Designing a minibinder against the ribonuclease P protein

One arginine stands out on the ribonuclease P protein component from Treponema. It sits on a helix and, in the starting complex, pairs with three acidic side chains of a 77-residue minibinder at once.

Target sequence: MSNFTFSGEERLRDRSCIKAVFQKGLKLSLNGVSLLILPNGLEYNRFLCTFRRGFGSAVMRNRSRRISKEAYRHIKHRLKTGNDIILLVFSEKDSYSLRLEQLTALFLKAKMYNDEAL

Starting binder: DFVEEAEKLLEQYESEASAASDISSTAELKKLFWKYFDKFMDLYEKNGDGDDDESEEWEAFLDAFDDFLFSYPDIKQ

Computed backbone of the complex, before any changes:
Amino acid sequence: MSNFTFSGEERLRDRSCIKAVFQKGLKLSLNGVSLLILPNGLEYNRFLCTFRRGFGSAVMRNRSRRISKEAYRHIKHRLKTGNDIILLVFSEKDSYSLRLEQLTALFLKAKMYNDEAL
Amino acid sequence: DFVEEAEKLLEQYESEASAASDISSTAELKKLFWKYFDKFMDLYEKNGDGDDDESEEWEAFLDAFDDFLFSYPDIKQ
Repeated sequence: MSNFTFSGEERLRDRSCIKAVFQKGLKLSLNGVSLLILPNGLEYNRFLCTFRRGFGSAVMRNRSRRISKEAYRHIKHRLKTGNDIILLVFSEKDSYSLRLEQLTALFLKAKMYNDEAL
Repeated sequence: DFVEEAEKLLEQYESEASAASDISSTAELKKLFWKYFDKFMDLYEKNGDGDDDESEEWEAFLDAFDDFLFSYPDIKQ
């Protein structure tokens, strides 16, 4: 069995929950990315990352997906719990530092940071 | 193979959405989107292990699913 550091419980994949985030979630946008956030009633956050049609080659998308997961993992301990989160990536620019900057700014706009993390 | 099924679903959705784009309300386009969303989720739940998101097959499915999800009417704007 493959062990992924991003646990299965923290992956947003439930059909009705994904639908609810798209329909009801708070949308926040910044240079080349958007974030959808909806309270989920759980003790943890769930995260899904998706990419714009025509975003590079498959190799580039897979790299960008890995970079996005790593950036999220870096900051997730600073976040309030109890939200389902969808990251929408529009920009074809791709680097870990850019993604980390984007996520940090979006989560700040969303008021998702714990007081301790400030 | 379920990746081929996902790619066919995307093609079917794009064909129907393109045909409906100028003559249907936003609500009707969203209804069409959710119809195909359910089909993608059926494939996902039927074939996905859920915990093995590193497989090449899973990543290929996500490519098709990403293209579909980005077609949601409110996202393109």

That arginine is the target's Arg15, and its partners are Asp38, Asp42 and Glu45 on the binder's second helix. The binder's third helix covers a strand surface around the target's Thr50, Phe51 and Leu88, bordered by more arginines. Every structure and binding verdict here is computed, not measured.

Each candidate makes one or two replacements in the parent, the best design so far, and is compared with it. Replacements carry forward only when a candidate becomes the new parent.

Candidate 1. Do Leu69 to Glu and Phe70 to Leu affect binding to the target? Prediction: they seem to, and binding weakens sharply. In the parent's third helix, Leu69 rests against the target's Phe22, while Phe70 covers target residues Thr50 to Arg52 and Leu88 to Phe90. The candidate has no reliable bound structure. A charge beside an aromatic ring and a smaller side chain on the strands could each be costly, but their effects cannot be separated.

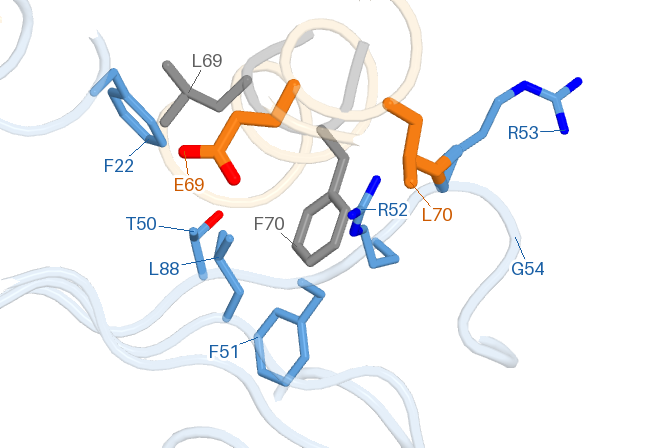
Leu69 to Glu and Phe70 to Leu, with old side chains gray, new ones orange, and target residues including Phe22, Phe51 and Leu88 blue. The close-ups each come from a single predicted structure, whose polar contacts are dashed; some don't hold up in repeat predictions, and the text doesn't count them.

Candidate 2. With Met41 to Phe and Phe70 to Met, does binding drop? Prediction: no, it climbs. On the second helix, Phe41 keeps methionine's contact with the target's Arg15 and also reaches Ile18. Met70 retains all of the old ring's partners except the target's Val89. Elsewhere, the binder's Leu62 and Ile75 lose touch with the target's Arg65 and Phe90, respectively. Broader packing at position 41 may outweigh these losses, though neither replacement is tested alone. This becomes the parent.

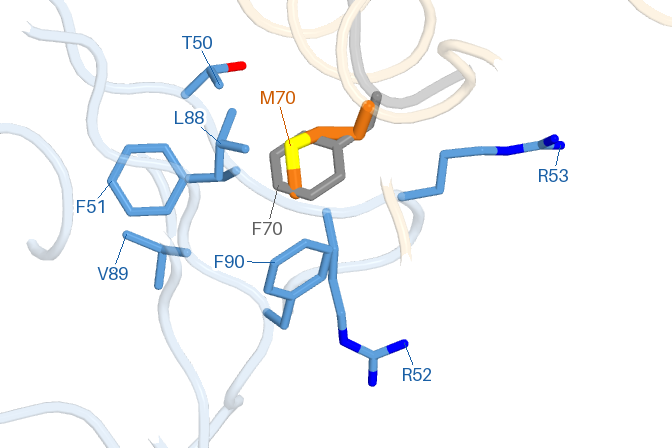
Phe70 to Met beside the target's Thr50, Phe51, Arg52, Leu88 and Phe90.

Candidate 3. In what direction, if any, would Phe37 to Glu move binding? Prediction: downward, by a lot. Phe37, on the second helix, lies against the target's Arg15, Ile18 and Lys19, and with glutamate there the binder cannot be placed with confidence. Arginine and lysine have long hydrocarbon stems beneath their charged tips, so this spot probably suits a broad ring despite its positive charge.

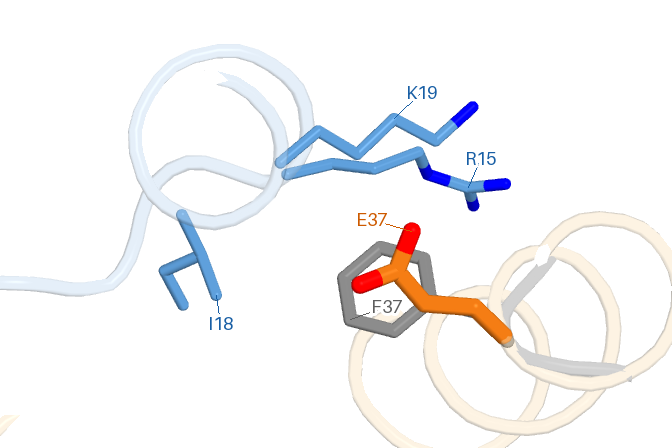
Phe37 to Glu, overlaid on the parent's pose, with the target's Arg15, Ile18 and Lys19.

Candidate 4. Do Glu45 to Val and Met70 to Ala affect binding? Prediction: apparently so, as it weakens greatly. The parent's Glu45 forms a salt bridge with the target's Arg15, and Met70 spreads over the strand surface. No dependable pose emerges for the candidate. Valine has no charge and alanine little reach, so both helices plausibly lose some hold.

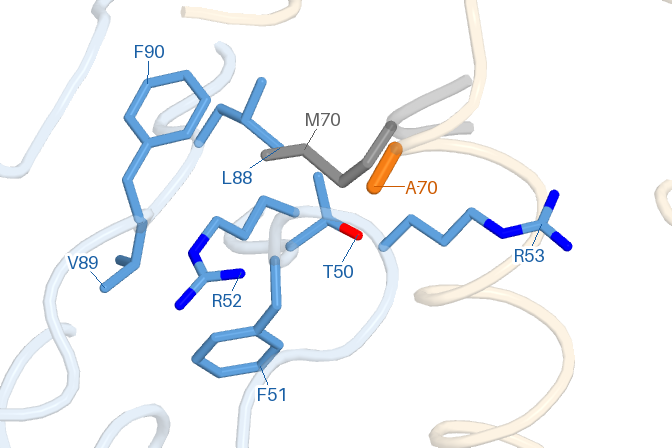
Met70 to Ala near the target's Thr50, Phe51, Leu88 and Phe90.

Candidate 5. Take Asp53 to Glu with Glu59 to Val: does binding drop? Prediction: no, it holds steady. The acid at loop position 53 switches its salt bridge from the target's Arg11 to Lys69. On the third helix, Glu59 only grazes the target's Asn62, whereas Val59 settles against Ala58. The binder's Ile75 also regains the target's Phe90. These look like even trades, and the parent stays.

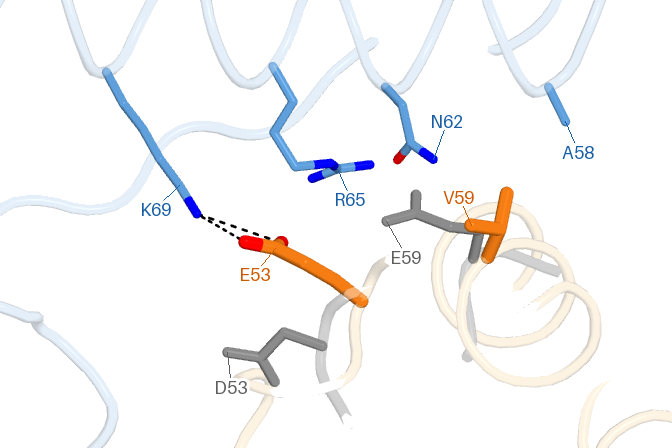
Asp53 to Glu and Glu59 to Val, with the parent overlaid on the new pose, near the target's Ala58, Asn62 and Lys69.

Candidate 6. Which way, if any, would Glu45 to Ile move binding? Prediction: downward. The salt bridge to the target's Arg15 gives way to a glancing contact, and the binder's Phe41 loses its packing against the target's Ile18. Since this replacement comes alone, it suggests that negative charge is useful at this point on the second helix.

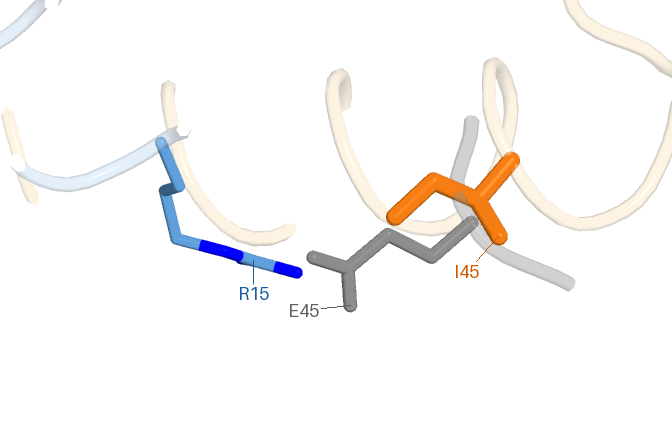
Glu45 to Ile beside the target's Arg15.

Candidate 7. Do Phe37 to Met and Asp66 to Glu change binding? Prediction: they seem to, and it becomes much weaker. In the parent, Phe37 meets the target's Arg15, Ile18 and Lys19, while Asp66 on the third helix hydrogen-bonds to the target's Thr50 and pairs with Arg65. The candidate's placement is too uncertain to read contacts from. Losing the ring, lengthening the acid, or both could be responsible.

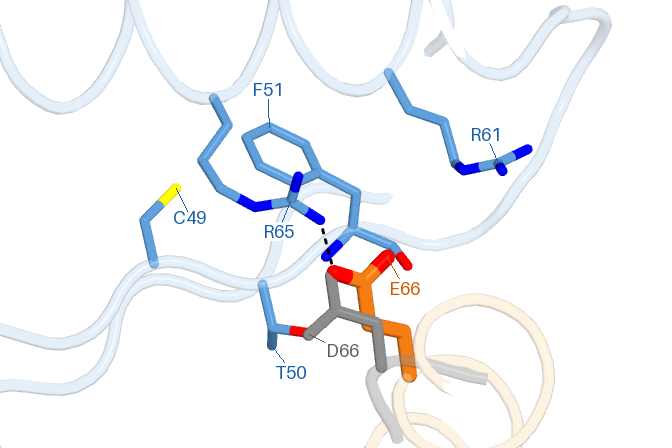
Asp66 to Glu near the target's Thr50, Arg61 and Arg65.

Candidate 8. With Gly48 to Ile, does binding drop? Prediction: no, it climbs steeply. Neither residue at this loop position makes lasting contact with the target. Elsewhere, however, the binder's Asp52 gains a backbone hydrogen bond to the target's Arg13, Trp58 packs against that same arginine, and Glu59 pairs with the target's Lys69. Isoleucine allows far fewer backbone shapes than glycine, so it may steady the loop between the second and third helices. This becomes the parent.

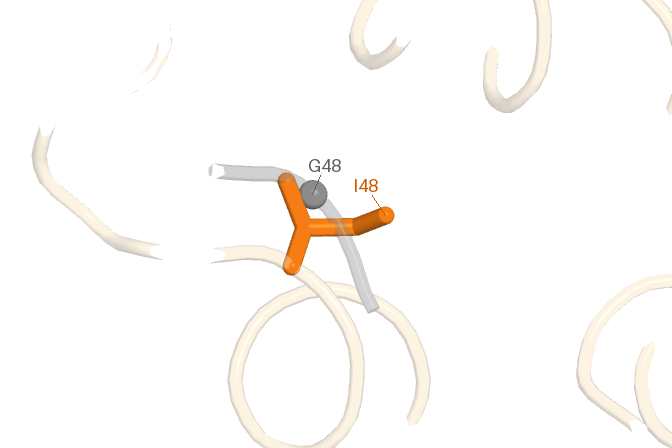
Gly48 to Ile, with no target residue near enough to show.

Candidate 9. In what direction, if any, would Lys30 to Ile and Tyr44 to Phe move binding? Prediction: sharply downward. Neither second-helix position has a steady target contact in the parent. Ile30 still has none, and Phe44 merely brushes the target's Arg13. The binder's Glu14 loses its salt bridge to the target's Arg53, Asp52 loses its bond to Arg13, and the target's Arg61 swaps the binder's Asp66 for Asp63. Contacts at the replaced positions do not explain so large a fall.

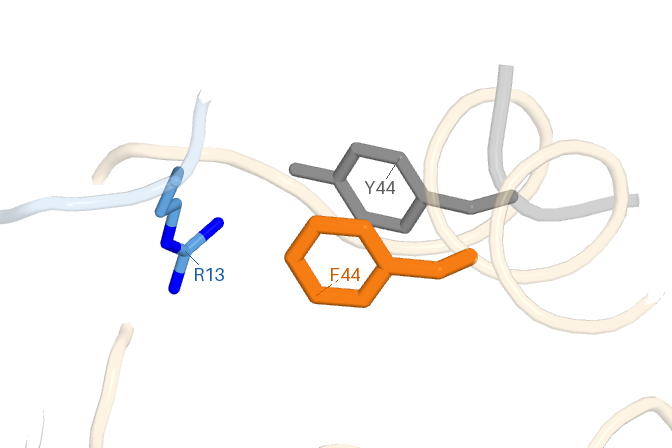
Tyr44 to Phe beside the target's Arg13.

Candidate 10. Do Leu62 to Gln and Leu69 to Trp affect binding? Prediction: it seems so, with a large weakening. Both third-helix positions actually gain contacts. Gln62 still touches the target's Leu48 and Arg65 and adds a hydrogen bond to the Cys49 backbone, while Trp69 reaches beyond the target's Phe22 to Ile18 and Thr50. Yet the binder's Glu14, Asp52 and Glu59 lose their respective links to the target's Arg53, Arg13 and Arg65. Accommodating the new side chains may shift the whole binder.

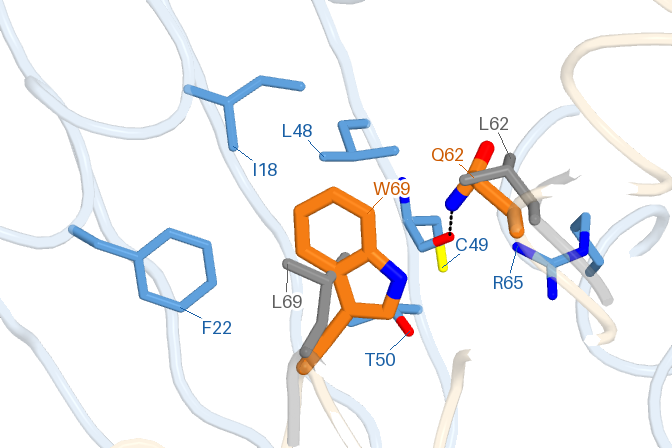
Leu62 to Gln and Leu69 to Trp with the target's Ile18, Phe22, Leu48, Cys49, Thr50 and Arg65.

Candidate 11. Consider Trp58 to Glu: does binding drop? Prediction: yes, it drops a long way. Trp58, on the third helix, lies against the target's Arg13 and Ile18, whereas glutamate pairs with Arg11. The binder's Asp63 and Asp67 also gain salt bridges, but the three links lost in the previous candidate disappear again. New charge pairs apparently cannot make up for the large ring's packing.

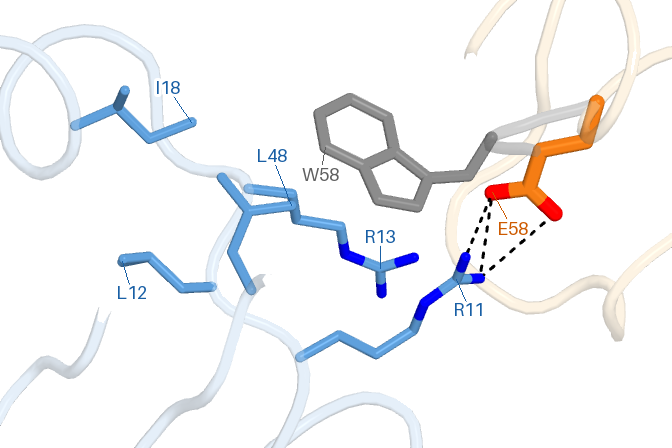
Trp58 to Glu near the target's Arg11, Arg13 and Ile18.

Candidate 12. Which way, if any, would Glu14 to Lys move binding? Prediction: far downward. Glu14 reaches from the first helix to pair with the target's Arg53, while lysine finds no steady partner. The binder's Asp67 also leaves Arg53, and backbone hydrogen bonds to the target's Arg13 and Lys27 vanish. Reversing the charge likely turns an attraction into a repulsion.

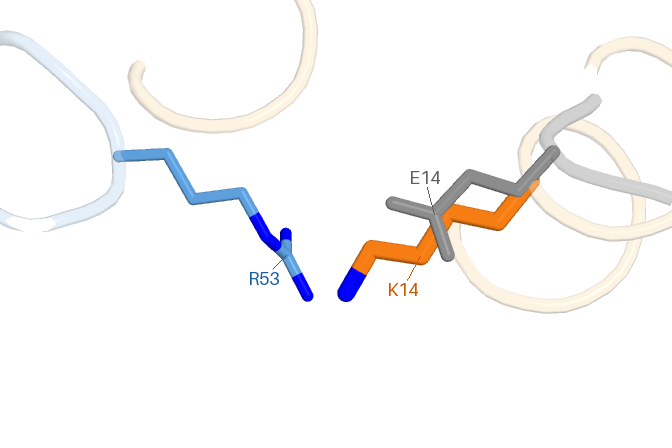
Glu14 to Lys beside the target's Arg53.

Candidate 13. Do Glu45 to Arg and Leu62 to Tyr alter binding? Prediction: they appear to, and it weakens severely. Position 45 loses its salt bridge to the target's Arg15, and position 62 its packing against Leu48 and Arg65. Neither new residue holds a target contact, although the binder's Phe41 and Glu59 pick up the target's Asp14 and Asn62. Charge repulsion and an oversized ring are both plausible causes.

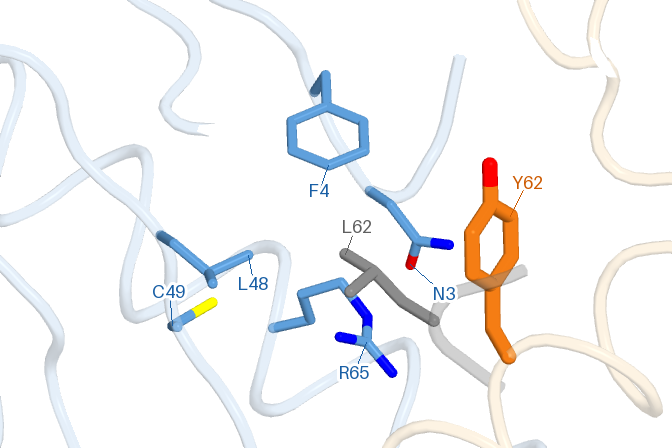
Leu62 to Tyr near the target's Leu48, Cys49 and Arg65.

Candidate 14. With Phe37 to Met alone, does binding drop? Prediction: yes, steeply. Where the ring meets the target's Arg15, Ile18 and Lys19, methionine only skims Ile18. Salt bridges reshuffle across the interface, and the binder's Trp58 leaves the target's Arg13. Being hydrophobic therefore seems insufficient at position 37 without the ring's shape. This replacement could also account for candidate 7, leaving the effect of Asp66 to Glu unknown.

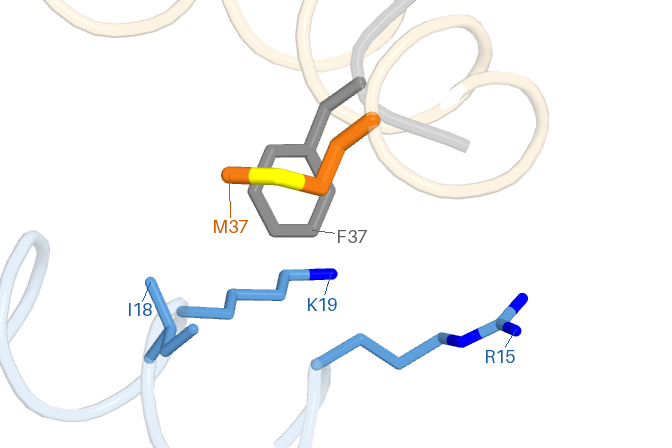
Phe37 to Met with the target's Arg15, Ile18 and Lys19.

Candidate 15. In what direction, if any, would Leu62 to Gln and Asp63 to Gln move binding? Prediction: in neither, as it stays about level. Gln62 keeps the target's Arg65 but loses Leu48. Gln63 gives up a salt bridge to the target's Arg65, keeps a backbone hydrogen bond to Arg61, and packs against Ala58 and Arg61. Contacts around the target's Arg13 rearrange, with gains apparently offsetting losses. The parent stays, and the tolerance of Gln62 here hints that Trp69 is the larger problem in candidate 10.

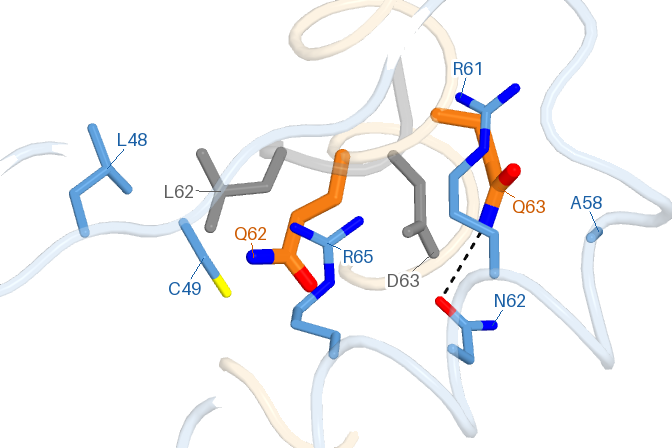
Leu62 to Gln and Asp63 to Gln near the target's Leu48, Ala58, Arg61 and Arg65.

Candidate 16. Does Glu45 to Asp affect binding? Prediction: it doesn't appear to. The shorter acid still pairs with the target's Arg15. Elsewhere the binder gains a backbone hydrogen bond to Arg15 and a contact with the target's Gly32, while losing links to Lys19 and Arg13. Charge seems to matter more than length at position 45. The parent is kept.

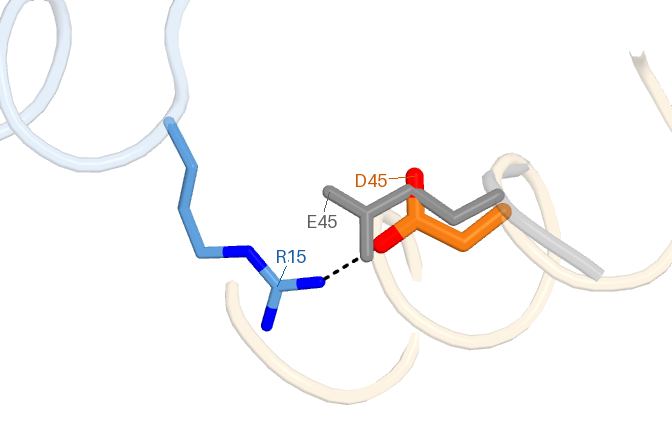
Glu45 to Asp beside the target's Arg15.

The best design overall is candidate 8, which carries Met41 to Phe, Gly48 to Ile and Phe70 to Met. Its interface is modelled with confidence, and it is predicted to bind far better than the starting binder.

Final binder: DFVEEAEKLLEQYESEASAASDISSTAELKKLFWKYFDKFFDLYEKNIDGDDDESEEWEAFLDAFDDFLMSYPDIKQ

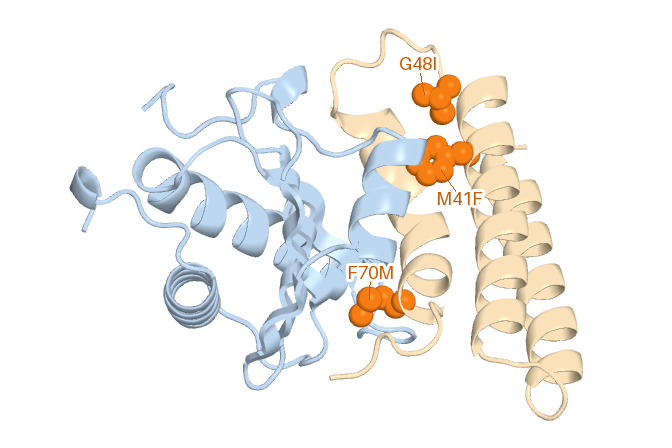
The final complex, with the target pale blue, the binder pale orange and the side chains that differ from the start as orange spheres.

So what does this target want? The predictions favor aromatic packing surrounded by acids. The binder's Phe37 and Trp58 lie against the target's Ile18 and nearby basic side chains. Glu14 supplies a negative charge for the target's Arg53, and either Glu or Asp at position 45 joins Asp38 and Asp42 around the target's Arg15. Phe41 and Met70 are favored as a pair, with Leu69 retained against the target's Phe22. Isoleucine at loop position 48 helps without any steady contact of its own.

The predictions argue against trading the rings at binder positions 37 and 58 for acids, however positive their surroundings, and against methionine at 37, lysine at 14 or a hydrophobic residue at 45. Charge or bulk at 69, tyrosine at 62 and alanine at 70 also look risky, though each appears only alongside another replacement. Positions 53, 59 and 63 seem to leave more room for variation.